The target was the PTS system cellobiose-specific IIB component from Bacilli.

Target sequence: MSEMNIMLVCSAGMSTSMLVSAMKKEIKNMELEANVFAKPSTEAIEYAETEEVSVLLLGPQVKFMESRFKESLEGKNIPIAVIDSRNYGTMNGKKVLQQALDLANK

Starting antibody Fv, numbered sequentially along each chain: VH: EVQLVQSGAEVKKPGESLKISCKGSGYSFAFTWLGWVRQMPGKGLEWMGIIFPLLSKIRYSPSFQGQVTISADKSITTAYLQWSSLKASDTAMYYCARTHVTYGLAYWGQGTLVTVSS VL: DIVMTQTPLSSPVTLGQPASISCRSSQSLLDSNGNNKLSWLQQRPGQPPRLLIYDASNRFSGVPDRFSGSGAGTDFTLKISRVEAEDVGVYYCMQLLQYPRTFGGGTKVEIK

Nothing here was measured: all structures and outcomes are computed predictions.

## Mutant 1: heavy 31 and 54

Heavy F31->Y/L54->W changed two residues that lay against target M4 and A104, with F31 also reaching target L101 and N105. The mutant was a poorer predicted binder than the starting design, which remained the incumbent. It could not be placed reliably on the target. The larger rings may have crowded this mostly nonpolar patch, but their effects were not separated.

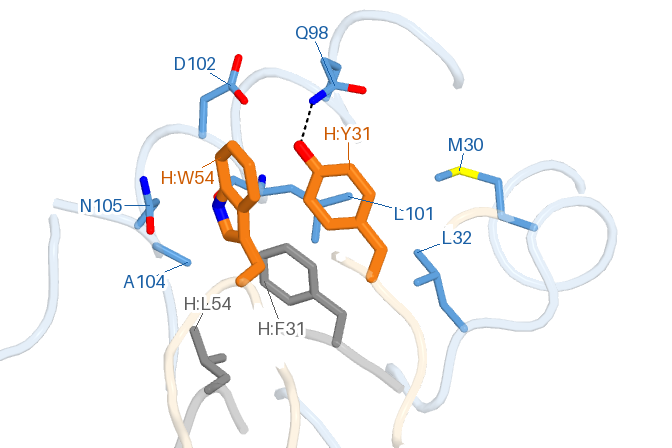
Heavy F31->Y/L54->W with target L32, L101, A104 and N105, showing old side chains in gray, new ones in orange and target residues in blue. In every panel, a dashed line is a polar contact in that particular model; the description keeps to bonds found in a majority of the models.

## Mutant 2: heavy 28

Heavy S28->L replaced a serine that only grazed target M30, L32 and L101. This was predicted to be helpful, and the mutant became the incumbent. Leucine touched the same residues just as lightly. Heavy H100 gained a hydrogen bond to target E31, while heavy R98 lost its salt bridge there and heavy F31 its backbone hydrogen bond to target E33. Leucine plausibly suited the nonpolar neighbors, although the contacts did not clearly explain the gain.

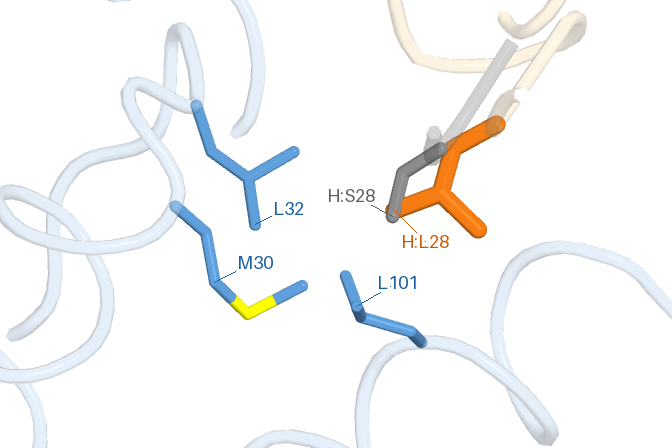
Heavy S28->L beside target M30, L32 and L101.

## Mutant 3: heavy 54

Heavy L54->H put histidine where leucine had rested on target M4 and A104. The replacement was predicted to be severely damaging, and no dependable binding arrangement emerged. A rigid, polar ring was probably a poor partner for these hydrophobic side chains.

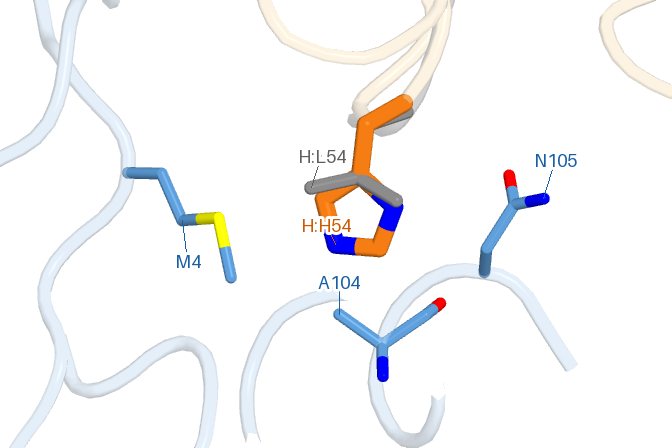
Heavy L54->H with target M4, A104 and N105.

## Mutant 4: heavy 57 and light 33

Heavy K57->N/light N33->D replaced a lysine that formed a salt bridge with target E3 and an asparagine with no consistent target contact. The pair was predicted to be harmful, and its docking was uncertain. Removing a positive charge and adding a negative one may both have been unfavorable near a site rich in glutamate.

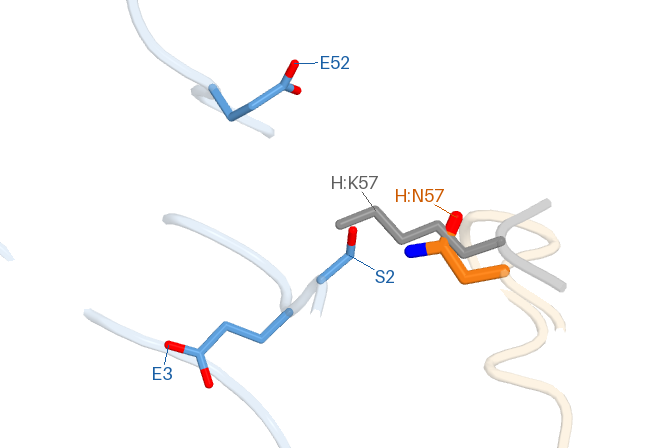
Heavy K57->N with target S2, E3 and E52.

## Mutant 5: heavy 31

Heavy F31->W enlarged the ring that sat among target M4, L101, A104 and N105. The result was a far poorer predicted binder than the incumbent, with no reliable placement. Since tryptophan is also aromatic and largely hydrophobic, its size or shape was the likely problem.

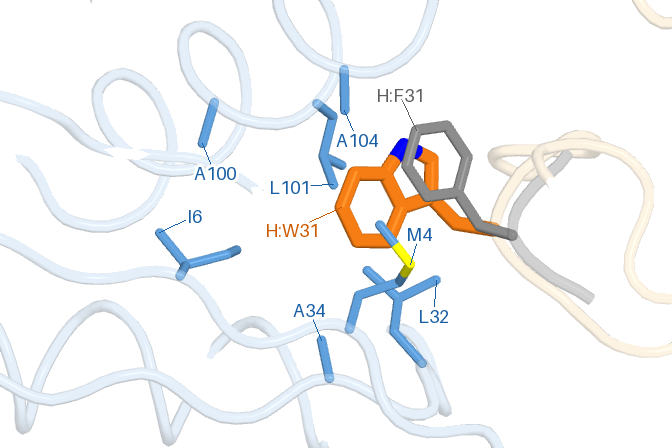
Heavy F31->W among target M4, I6, L32, L101 and A104.

## Mutant 6: heavy 33

Heavy W33->N removed a bulky ring that leaned on target E3. Predicted to be advantageous, the replacement was carried forward. Asparagine hydrogen-bonded to the backbone of target S2 and contacted target E33. Heavy F52 gained contact with target S2 and M4, and heavy F31 recovered its backbone bond, although heavy K57, K74 and H100 lost polar interactions. The smaller residue may have let neighboring loops settle closer.

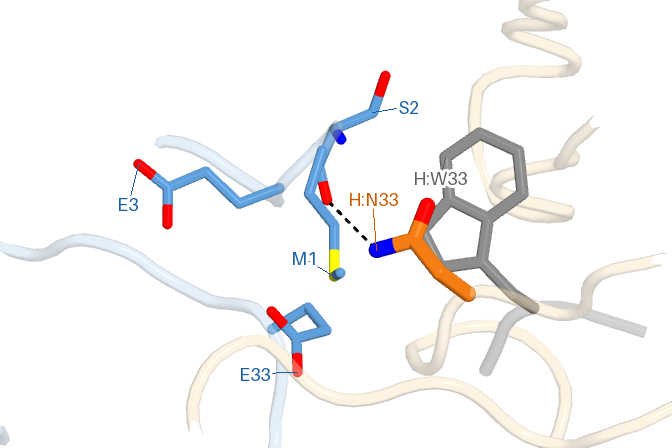
Heavy W33->N with target M1, S2, E3 and E33.

## Mutant 7: heavy 30 and 33

Heavy A30->I/N33->Y changed an alanine that brushed target N105 and the asparagine touching target S2 and E33. This mutant was a poorer predicted binder. Isoleucine lay against target N105, and tyrosine hydrogen-bonded to target E3 and the M1 backbone. However, heavy F31 and K74 lost their contacts with N105, and heavy F52 lost target S2. The added bulk may have displaced useful interactions.

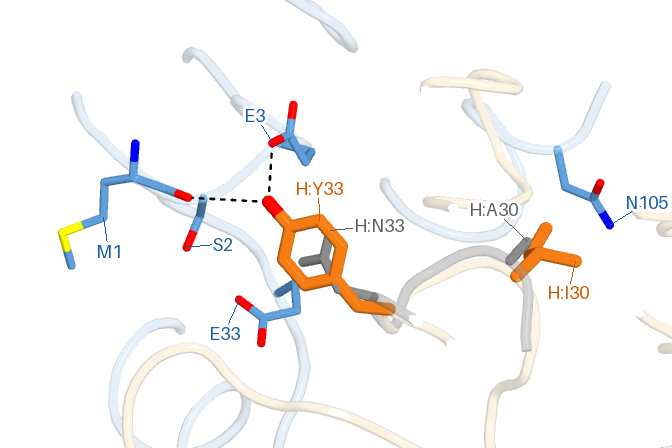
Heavy A30->I/N33->Y with target M1, S2, E3, E33 and N105.

## Mutant 8: heavy 31 and 54

Heavy F31->H/L54->F altered the phenylalanine on target M4, L101 and N105 and the leucine on target M4, A104 and N105. Together the replacements were predicted to be very harmful. The modelled complex was too uncertain to assign contacts. Polarity at heavy 31, a stiff ring at heavy 54, or both could have been responsible.

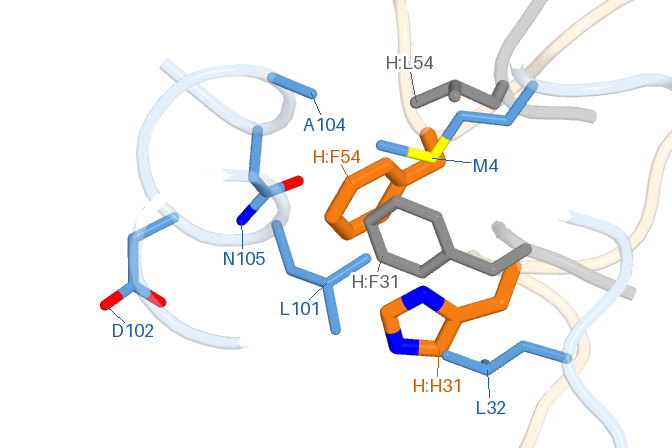
Heavy F31->H/L54->F near target M4, L32, L101, A104 and N105.

## Mutant 9: heavy 52 and 103

Heavy F52->Q/Y103->H replaced a ring spanning target S2, E3, M4 and E33 and a tyrosine at the edge of target E31. The combination was predicted to be damaging. Glutamine made only a hydrogen bond to the S2 backbone, while histidine stayed marginal to E31. Loss of the broad phenylalanine contact seemed the likelier cause, though it was not isolated.

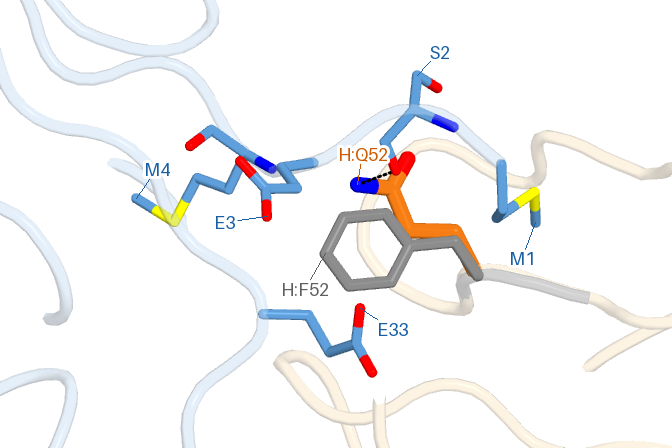
Heavy F52->Q with target S2, E3, M4 and E33.

## Mutant 10: heavy 52

Heavy F52->V exchanged the same ring, lying across target S2, E3, M4 and E33, for a small branched side chain. A much poorer predicted binder resulted, without a well-defined position on the target. Hydrophobicity alone was apparently insufficient, perhaps because valine could not span those residues.

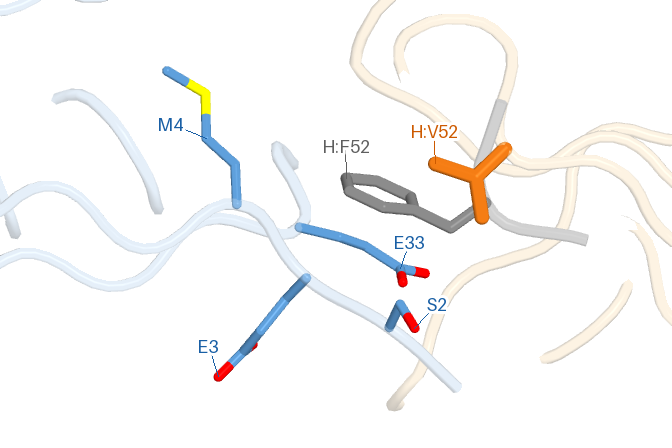
Heavy F52->V beside target S2, E3, M4 and E33.

## Mutant 11: heavy 98

Heavy R98->D reversed the charge of an arginine that, in the incumbent, formed a salt bridge with target E31. The reversal was predicted to be highly damaging and yielded no trustworthy complex. Aspartate could not keep the bridge and may have repelled the glutamate or disturbed the base of heavy CDR3.

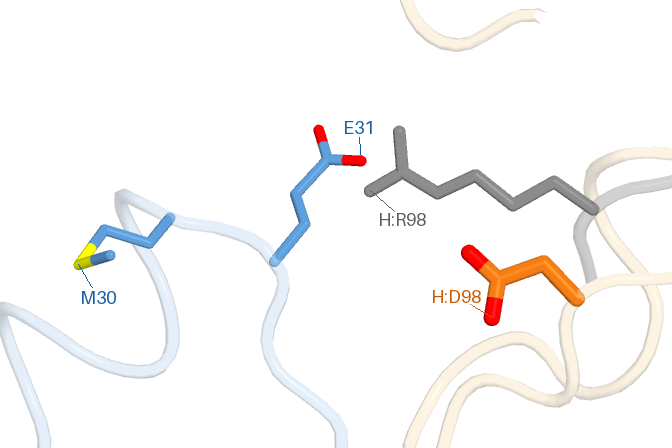
Heavy R98->D with target M30 and E31.

## Mutant 12: heavy 52

Heavy F52->S put a small polar residue in place of the ring covering target S2, E3, M4 and E33. Relative to the incumbent, this was a far poorer predicted binder. Serine made no lasting contact with the target. Taken with valine and glutamine, it suggested that the position needed a large, flat surface.

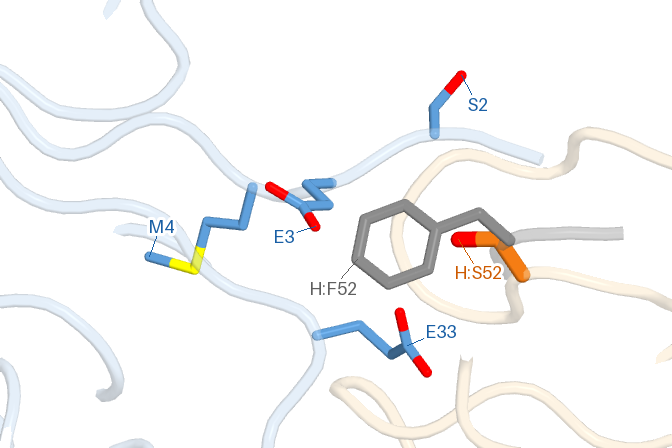
Heavy F52->S near target S2, E3, M4 and E33.

## Mutant 13: heavy 54 and 55

Heavy L54->M/L55->F changed adjacent leucines, the first resting on target M4, A104 and N105, the second skimming target E3 and S54. The mutant was a better predicted binder and became the incumbent. Methionine kept only N105, while phenylalanine settled against target M4 and S54. Heavy N33 switched its hydrogen bond from target S2 to E3, and heavy K57 bonded to the E3 backbone. Flexible methionine may have made room for the ring to cover M4, but neither replacement was tried alone.

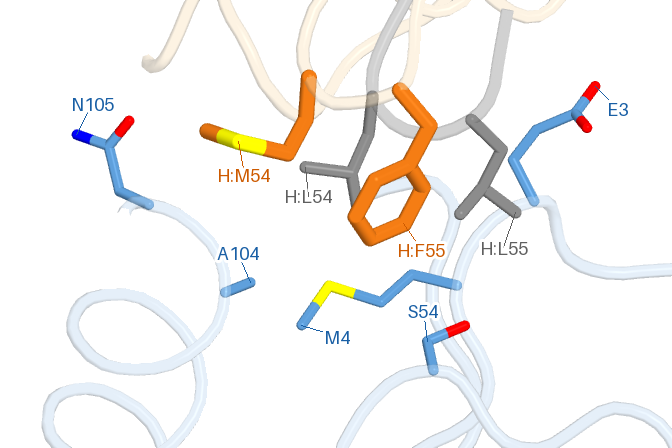
Heavy L54->M/L55->F with target E3, M4, S54, A104 and N105.

## Mutant 14: heavy 101

Heavy V101->S replaced a valine whose backbone hydrogen-bonded to target E33. It was predicted to be tolerated, with no clear gain, and was not retained. The bond persisted, and heavy F31 picked up target A104. A main-chain interaction presumably depended little on the side chain.

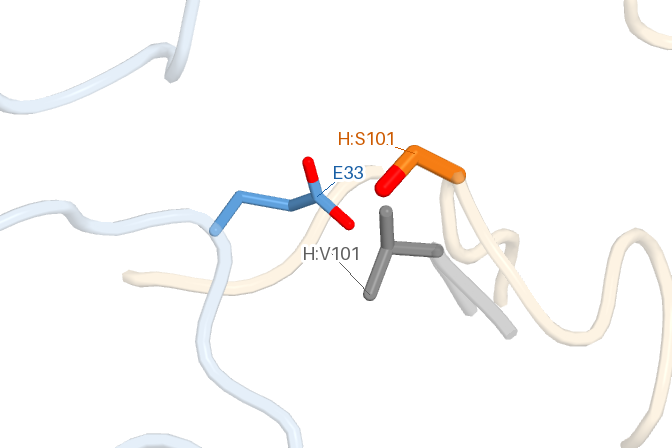
Heavy V101->S beside target E33.

## Mutant 15: heavy 33

Heavy N33->L replaced the asparagine that touched target E3 and E33 and hydrogen-bonded to E3. The change was predicted to be harmless but no improvement, so the incumbent stood. Leucine kept both contacts without the hydrogen bond, suggesting that modest size mattered more here than polarity.

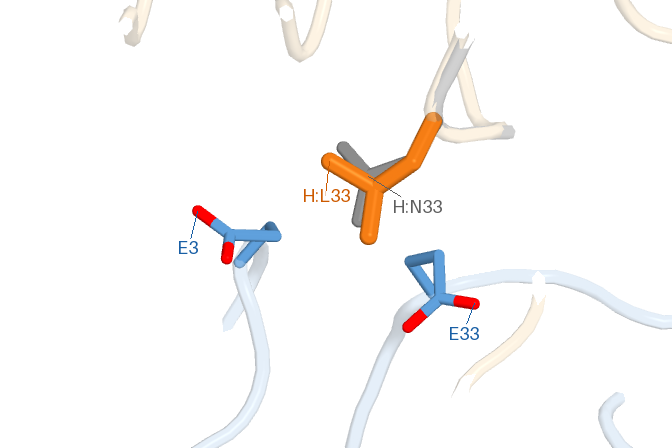
Heavy N33->L with target E3 and E33.

## Mutant 16: heavy 99 and 101

Heavy T99->D/V101->S changed a threonine that scarcely reached target E33 and the valine bonded to it through the backbone. The pair was predicted to be helpful, and both replacements were kept. Serine now added a side-chain hydrogen bond to E33, whereas aspartate remained peripheral. Because serine alone had made little difference, the gain appeared to require aspartate, possibly to shape the loop so that the hydroxyl could reach E33.

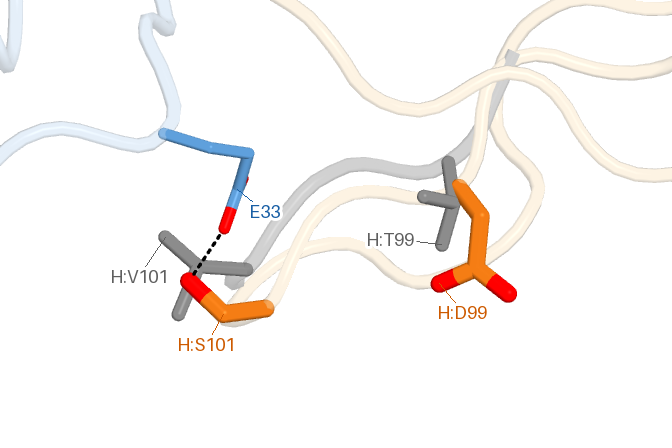
Heavy T99->D/V101->S near target E33.

## Mutant 17: heavy 31 and 103

Heavy F31->L/Y103->F altered the ring on target M4 and L101 and a tyrosine that now lay against target E31. The prediction was that the pair would be very harmful. Both new residues kept those contacts, and leucine added target L32. Heavy T32 lost its contact with L32, however, and heavy N33 shifted from target E3 to S2. These modest rearrangements did not explain so large a decline.

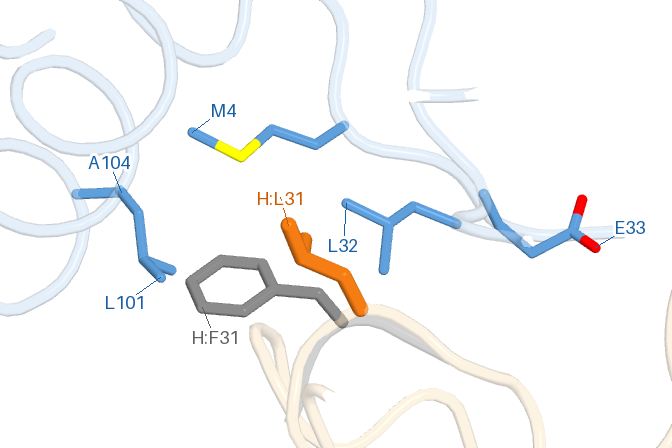
Heavy F31->L among target M4, L32, E33, L101 and A104.

## Overall result

The best design was mutant 16, carrying heavy S28->L/W33->N/L54->M/L55->F/T99->D/V101->S and an unchanged light chain. It was a far better predicted binder than the starting design, and its interface was modelled with confidence.

Final sequence: VH: EVQLVQSGAEVKKPGESLKISCKGSGYLFAFTNLGWVRQMPGKGLEWMGIIFPMFSKIRYSPSFQGQVTISADKSITTAYLQWSSLKASDTAMYYCARDHSTYGLAYWGQGTLVTVSS VL: DIVMTQTPLSSPVTLGQPASISCRSSQSLLDSNGNNKLSWLQQRPGQPPRLLIYDASNRFSGVPDRFSGSGAGTDFTLKISRVEAEDVGVYYCMQLLQYPRTFGGGTKVEIK

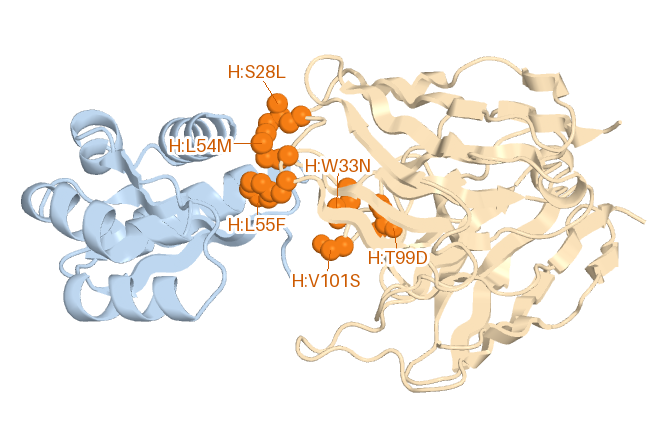
The whole final complex, with the target in pale blue, the binder in pale orange and side chains differing from the start as orange spheres.

The predictions favored a heavy-chain interface with closely fitted hydrophobic residues. Phenylalanine was preferred at heavy 31, against target M4 and L101, and at heavy 52, across target E3, M4 and E33. Leucine at heavy 28 covered target M30 and L32, while the heavy M54 and F55 pair reached target N105, M4 and S54. Heavy 33 did best with a medium-sized residue, either asparagine or leucine.

Around this core, the predictions favored positive charges and hydrogen-bond donors facing the target's glutamates. Heavy R98 paired with target E31, heavy K57 with target E3 and E52, and heavy R59 with target E3. Heavy S101, when accompanied by heavy D99, engaged target E33 through both backbone and side chain.

They disfavored tryptophan at heavy 31 or 33, small residues at heavy 52, histidine at heavy 54 and charge reversal at heavy 98. Every paired replacement that removed heavy F31 or K57 also gave a poorer predicted binder, so keeping both was the better-supported choice.